User: How can a small helical binder grip a protein face that mixes greasy side chains with charged ones? The target is an archaeal N-acetyltransferase: MNLNWVIGLAPKDLDPLWSQAVIDLFMTETKEKYLTSTLRSLPVEPWAANLFLVDGTGPENLQGLMWTSKLSPEIIRVVAFVIRSELQGNGWGSQCWGHFVTAAKQSGFSMVQLEVRSENTRAIEFYKRRGLEVITQIKGYYKSGLGLMMRGPI

The starting minibinder is: MSKKEKSIKELEEIAEELQDFEDQYFRNTAILFINFMIKIIQGDATDQIIEFYKEEFKYFKEYYKEKKSKNSKNYDILVKMYNILMKSVKSE

Predicted structure:
Amino acid sequence: MNLNWVIGLAPKDLDPLWSQAVIDLFMTETKEKYLTSTLRSLPVEPWAANLFLVDGTGPENLQGLMWTSKLSPEIIRVVAFVIRSELQGNGWGSQCWGHFVTAAKQSGFSMVQLEVRSENTRAIEFYKRRGLEVITQIKGYYKSGLGLMMRGPI
Amino acid sequence: MSKKEKSIKELEEIAEELQDFEDQYFRNTAILFINFMIKIIQGDATDQIIEFYKEEFKYFKEYYKEKKSKNSKNYDILVKMYNILMKSVKSE
Repeated sequence: MNLNWVIGLAPKDLDPLWSQAVIDLFMTETKEKYLTSTLRSLPVEPWAANLFLVDGTGPENLQGLMWTSKLSPEIIRVVAFVIRSELQGNGWGSQCWGHFVTAAKQSGFSMVQLEVRSENTRAIEFYKRRGLEVITQIKGYYKSGLGLMMRGPI
Repeated sequence: MSKKEKSIKELEEIAEELQDFEDQYFRNTAILFINFMIKIIQGDATDQIIEFYKEEFKYFKEYYKEKKSKNSKNYDILVKMYNILMKSVKSE
């Protein structure tokens, strides 16, 4: 297997098989249900930080993804950052983040924002090591549990 | 019920309506802004948070204003949220 992060498709450019692969990944790893139409309408533009983790060329080989969206001219928001759980803890997240930061700096962003479940201590520590800090708690964002909004410099 | 308490209840009712939205990006982002607006009404937001919110909400609302010819529902919700906040802070 030759697992690599590659520049992937924007949501609007997914064909039905790629859409289903992404929907299945989100359901498996985050329990978020997407319809094809709502997935394709995500405000993620085509760009260098649309990142797919793949071990082949087809949608059946999708193992993770990152999508980001412009929240403001200066702030990029992580909309999705998912890696299959069996691949976590192997540096794939750090590698993705490195590619994302490079692309975001080149595009003129100075801050990154994201939301995370308060119970997801592993993700929170990952983001803290990347310089993000908890800015506020968010009620009602997740169906169960408290959400956190985190921000940091790029 | 005070004006502030009424405004907070109205924002919370919008957040409840949003729970049924299939557009998860819009729902989640709108709920995030509702959280900020409630903090502002309660006097719990720092000046930096208020300034960040004002700039980011303006950008978010403008994005859906440009899309409203296809579907005005999202934009109308954001306008309603904004008007609730402005009634609460302007009455002082």

Model: It has to cover exposed nonpolar patches on the target's strands and loops without burying charges unpaired. All structures here, and all verdicts on binding, come from computation rather than measurement.

User: Binder Tyr25, in helix 2, rests against target Leu42, Pro43 and Val79, and Tyr63, in helix 3, against Pro43. Suppose p.Tyr25Met and p.Tyr63Ala were present. Would predicted binding be poorer?

Model: Yes, far poorer, with no reliable docked structure. Losing both rings probably uncovers the patch around target Pro43, though their effects cannot be separated.

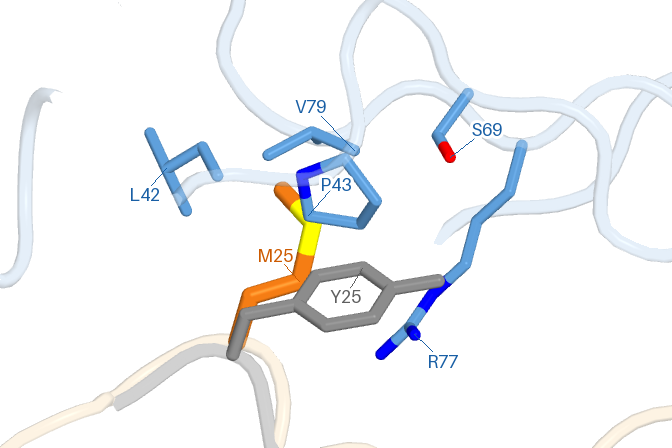
Mutation p.Tyr25Met, overlaid on the earlier pose near target Leu42, Pro43 and Val79, with the old side chain gray, the new orange and target residues blue. These views use one predicted model apiece and draw its polar contacts as dashes; the discussion ignores those that don't recur across predictions.

User: Binder Lys67, in helix 3, has no lasting target contact. Is p.Lys67Gln worth synthesizing for tighter binding?

Model: No, it is predicted to bind worse. Glutamine makes no lasting contact either, so the interface offers no explanation.

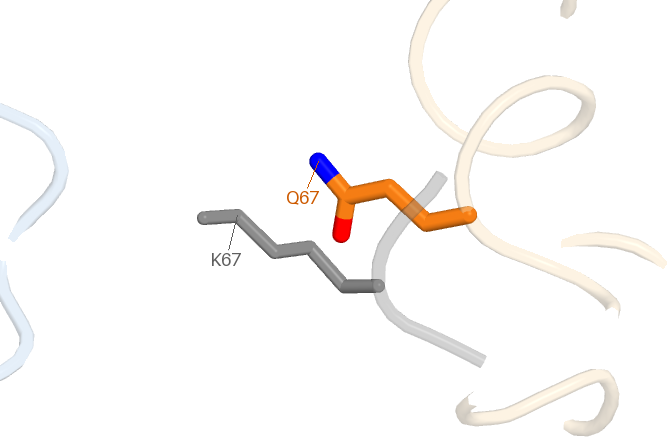
Mutation p.Lys67Gln, with no target residue near enough to draw.

User: Binder Asp23, in the loop before helix 2, grazes target Thr38. How does p.Asp23Asn change modelled binding?

Model: It erodes it, and the docking becomes uncertain. Perhaps the charge stabilizes the start of the helix, as aspartate often does.

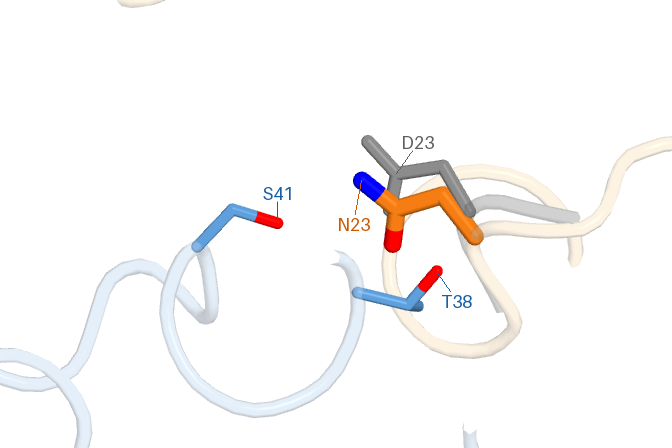
Mutation p.Asp23Asn beside target Thr38 and Ser41.

User: In binder helix 2, Leu32 lies against target Ile138 and Met149, and Phe36 against Met149. Does a variant with p.Leu32Tyr and p.Phe36His bind more tightly in the model?

Model: No, much less tightly, and without a dependable pose. Added bulk and polarity may suit this greasy patch badly, but either mutation could be responsible.

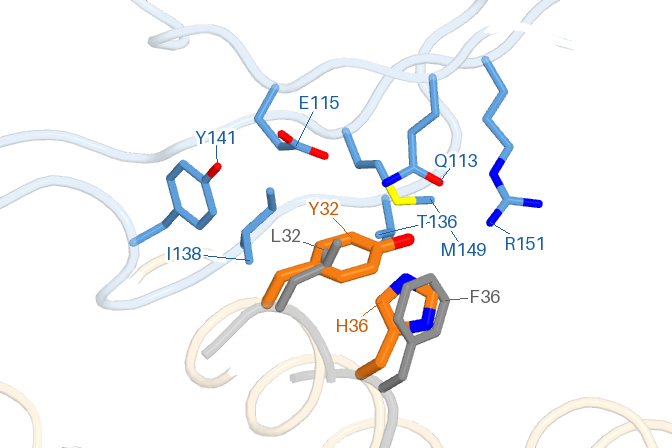
Mutations p.Leu32Tyr and p.Phe36His, overlaid on the earlier pose near target Ile138, Tyr141 and Met149.

User: In helix 2, binder Asn28 touches target Tyr141, while Thr29 leans on and hydrogen-bonds to target Arg77. Binder Glu62, in helix 3, has no steady partner. What would you expect from p.Asn28Lys, p.Thr29Ser and p.Glu62Ala?

Model: Expect stronger binding, so this variant becomes the current lead. Lys28 forms a salt bridge with target Glu32 and lies along Tyr141 and Tyr142. Ser29 keeps the bond to target Arg77, which binder Tyr25 now also hydrogen-bonds, and Ala62 stays clear. Lysine's greasy stem and charged tip plausibly suit those neighbors, but no variant isolates it.

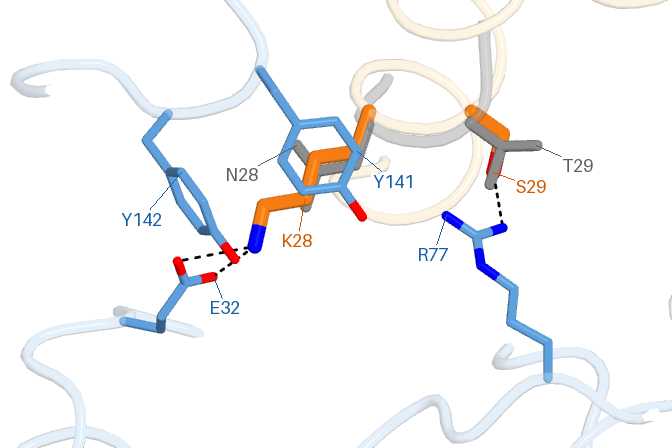
Mutations p.Asn28Lys and p.Thr29Ser among target Glu32, Arg77, Tyr141 and Tyr142.

User: Binder Tyr25 and Leu32 cover their nonpolar patches, and Phe52, in helix 3, meets target Met149 and Arg151. Suppose the current lead gained p.Tyr25Leu, p.Leu32Tyr and p.Phe52Arg. Would predicted binding suffer?

Model: Yes, severely, and no trustworthy pose emerges. Leucine cannot hydrogen-bond to target Arg77, tyrosine may crowd its site, and arginine could repel target Arg151. Any of these might contribute.

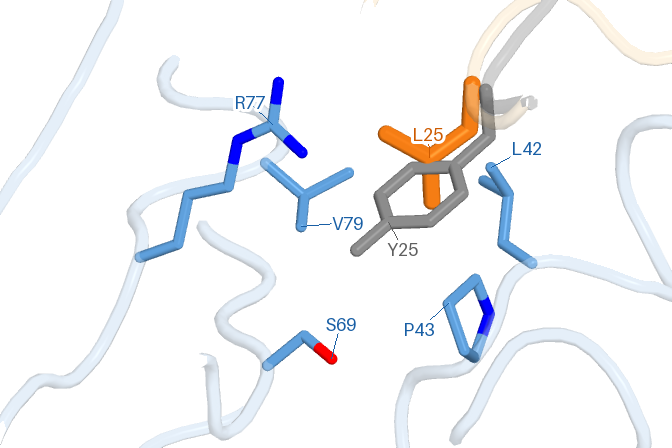
Mutation p.Tyr25Leu, overlaid on the earlier pose near target Leu42, Pro43, Arg77 and Val79.

User: In the current lead, binder Asp23 still just brushes target Thr38. Is p.Asp23Asn worth making here?

Model: No, it probably binds far worse. Asn23 settles against target Thr38, yet that closer contact does not help, consistent with a role for the lost charge.

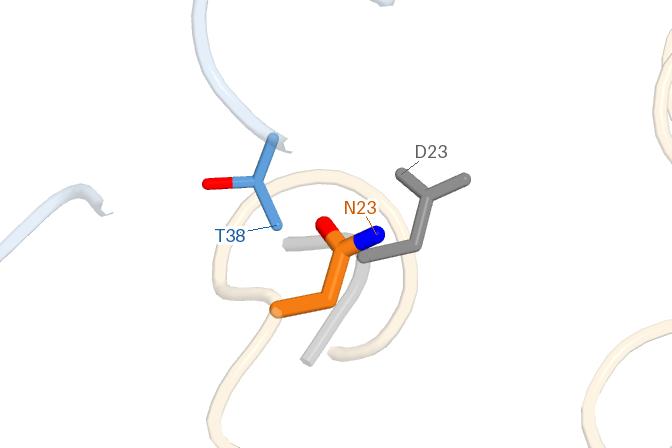
Mutation p.Asp23Asn next to target Thr38.

User: Binder Phe52 sits against target Met149 and Arg151. Briefly, what does p.Phe52His do to computed binding?

Model: It leaves it about as is, and the current lead stays. His52 only skims target Arg151, suggesting that phenylalanine's packing is not essential in this design.

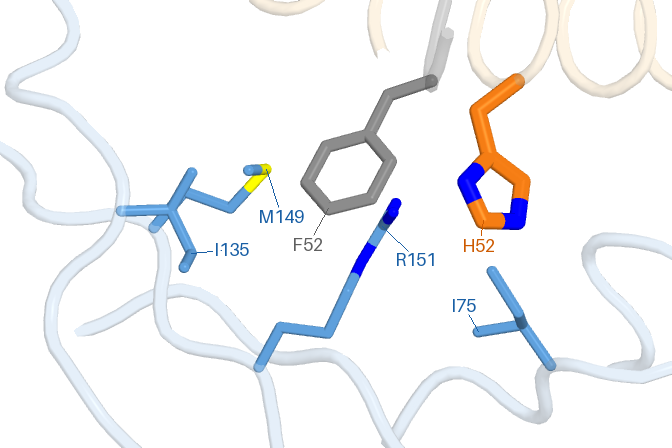
Mutation p.Phe52His near target Ile75, Ile135, Met149 and Arg151.

User: Binder Ile84, in helix 4, has no stable target contact. Is p.Ile84Lys predicted to bind more tightly than the current lead?

Model: No, far less tightly. Lys84 also stays off the target, but binder Ser29 loses its bond to target Arg77, and binder Tyr59 leaves target Pro73. A charge here may disturb the binder's own helical packing.

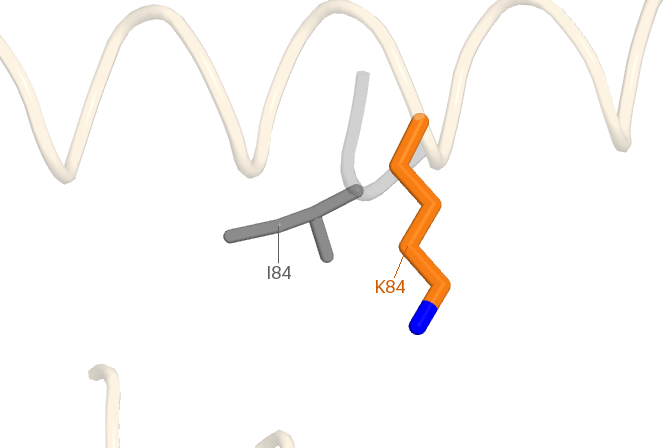
Mutation p.Ile84Lys, with no target residue close enough to show.

User: Binder Lys3, in helix 1, holds no target contact, and Asp23 grazes target Thr38. What would you expect from p.Lys3Glu with p.Asp23Asn?

Model: Expect much weaker binding. Glu3 finds no partner, Asn23 brushes target Ser41, and binder Gln24 loses its hydrogen bond to the backbone of target Lys33. Since p.Asp23Asn is unfavorable alone, it is the likelier cause.

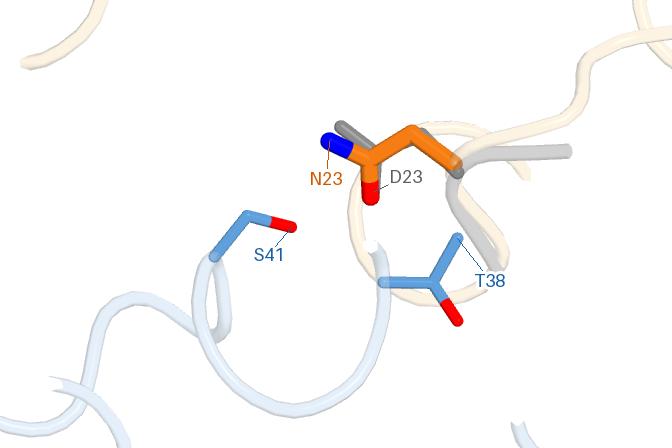
Mutation p.Asp23Asn near target Thr38 and Ser41.

User: Binder Glu56, in helix 3, rests on target Leu71. Suppose p.Glu56Ser were present. Would modelled binding be poorer?

Model: Yes, poorer. Ser56 still touches target Leu71, and binder Leu32 gains target Tyr141, so the contacts do not account for the decline.

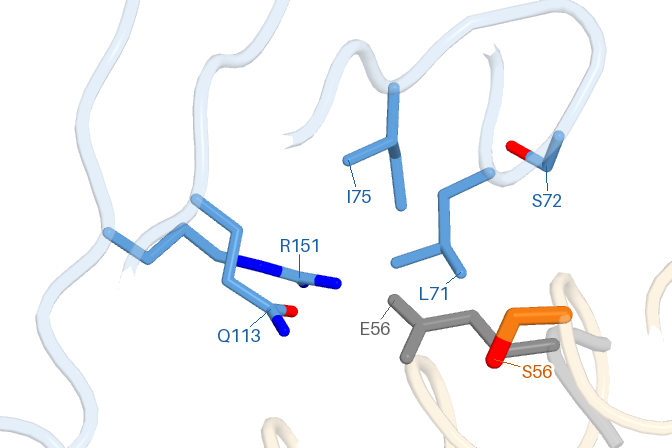
Mutation p.Glu56Ser near target Leu71, Ser72, Ile75 and Arg151.

User: In helix 2, binder Gln24 touches target Tyr34 and hydrogen-bonds to the Lys33 backbone, while binder Phe36 meets target Met149. Is a variant with p.Gln24Ile and p.Phe36Leu worth synthesizing?

Model: Yes, it is predicted to bind better and becomes the current lead. Ile24 keeps target Tyr34 without the hydrogen bond, and Leu36 just reaches target Thr136. Binder Leu32 adds target Glu115 and Tyr141, although binder Arg27 nears the like-charged target Lys143. Helix 2 may seat better, through either mutation or both.

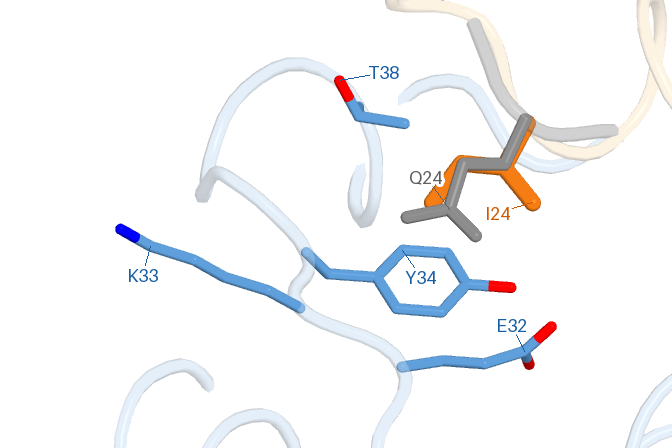
Mutation p.Gln24Ile beside target Glu32, Lys33, Tyr34 and Thr38.

User: Binder Tyr25 now covers target Leu42, Pro43, Val79 and its hydrogen-bond partner Arg77. Binder Phe52 covers target Leu71, Gln113, Met149 and Arg151. How do p.Tyr25Glu and p.Phe52Asp change predicted binding?

Model: They erode it sharply. Glu25 forms a salt bridge with target Arg77, and Asp52 with target Arg151, but much of the packing disappears, as does binder Ser29's hydrogen bond. Ion pairs apparently cannot replace the two rings' nonpolar coverage.

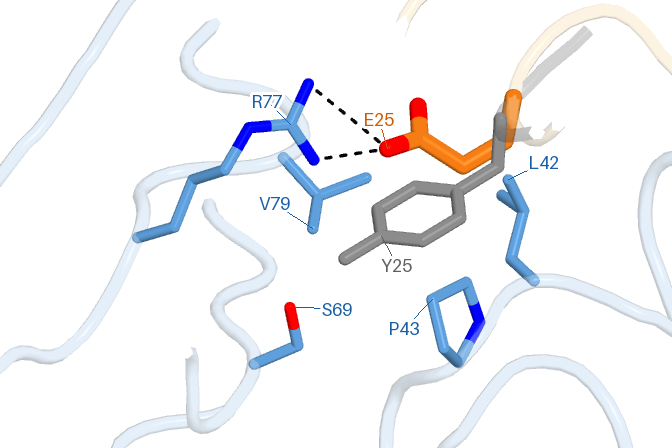
Mutation p.Tyr25Glu among target Leu42, Pro43, Arg77 and Val79.

User: Binder Val89, in helix 4, has no steady target partner. Does p.Val89Leu tighten modelled binding?

Model: No, it is about as tight, and the current lead stands. Leu89 also stays off the target, and this conservative swap presumably disturbs little.

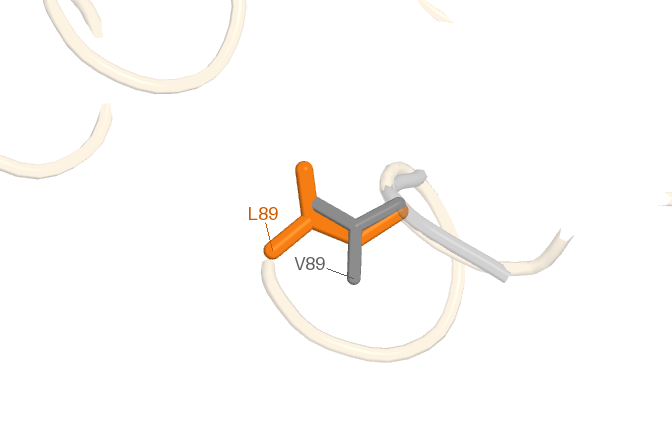
Mutation p.Val89Leu, with no target residue within drawing range.

User: In the current lead, binder Glu56 hydrogen-bonds to target Ser72 and touches Ile75. What would you expect from p.Glu56Ser in this setting?

Model: Expect stronger binding, making this the current lead. Ser56 rests on target Leu71, binder Phe52 and Glu55 reach target Ile75, and Glu55 forms a salt bridge with target Arg151. The smaller residue may let its neighbors settle in, but the earlier loss suggests this depends on the rest of the binder.

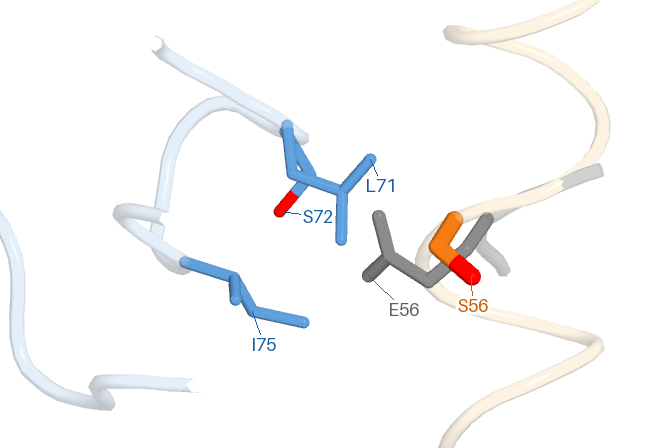
Mutation p.Glu56Ser beside target Leu71, Ser72 and Ile75.

User: Binder Ile24 touches target Tyr34, binder Gln48 in helix 3 touches target Ile135, and binder Tyr63 touches target Pro43. Suppose p.Ile24Thr, p.Gln48Trp and p.Tyr63Gly were present. Would predicted binding be poorer?

Model: Yes, poorer. Thr24 keeps target Tyr34, but Gly63 lets go of Pro43. Trp48 spans target Ile135 and Arg151, while binder Phe52 and Glu55 lose that arginine. Tryptophan may displace them and glycine may loosen the helix, though none of these mutations is isolated.

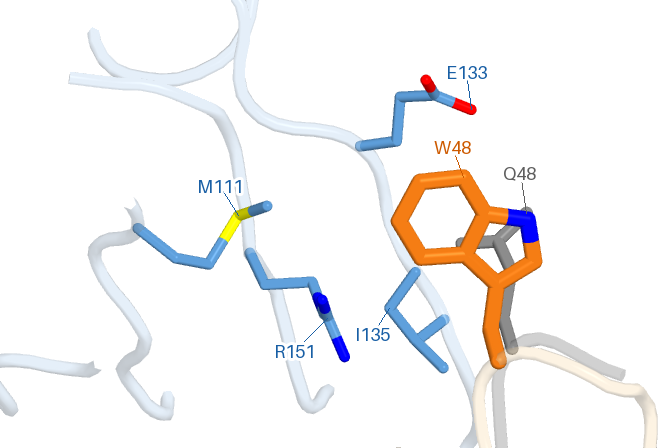
Mutation p.Gln48Trp near target Met111, Glu133, Ile135 and Arg151.

User: Which design comes out best overall?

Model: The one carrying p.Gln24Ile, p.Asn28Lys, p.Thr29Ser, p.Phe36Leu, p.Glu56Ser and p.Glu62Ala. It is predicted to bind far better than the start, with a confidently modelled interface: MSKKEKSIKELEEIAEELQDFEDIYFRKSAILFINLMIKIIQGDATDQIIEFYKESFKYFKAYYKEKKSKNSKNYDILVKMYNILMKSVKSE

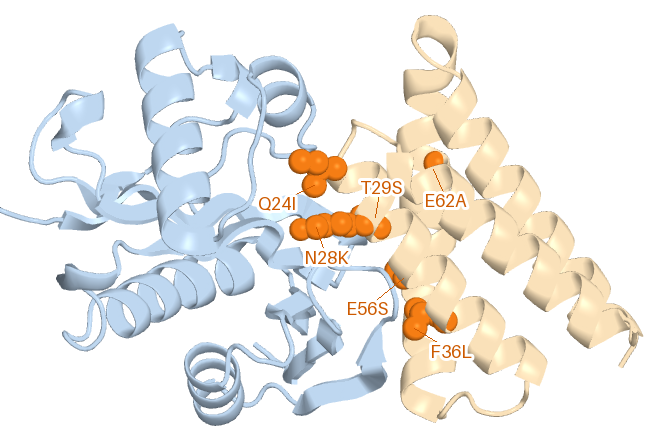
The final complex, with the target pale blue, the binder pale orange and side chains that differ from the start as orange spheres.

User: What does this target want from a binder?

Model: The predictions favor an interface carried by binder helices 2 and 3. In helix 2, they favor tyrosine at 25 to cover the target's Leu42, Pro43 and Val79 and bond to its Arg77, which a small hydroxyl at 29 also engages. Aliphatic residues at 24 and 32 suit target Tyr34 and Ile138, respectively. A long cation at 28 reaches target Glu32, and binder Asn35 bonds to the target's Lys139 backbone.

In helix 3, they favor a ring at 52 and an acid at 55 beside target Arg151, and tyrosines at 59 and 63 against target Pro73 and Pro43. Serine at 56 helps only in the later design. Several of these preferences rest on grouped mutations or modelled contacts alone.

The predictions disfavor trading both rings at 25 and 52 for acids, and every combination that removes Tyr25 or Tyr63 or puts tyrosine at 32. They also disfavor asparagine at 23, glutamine at 67 and lysine at 84, even though those binder positions have little or no contact with the target.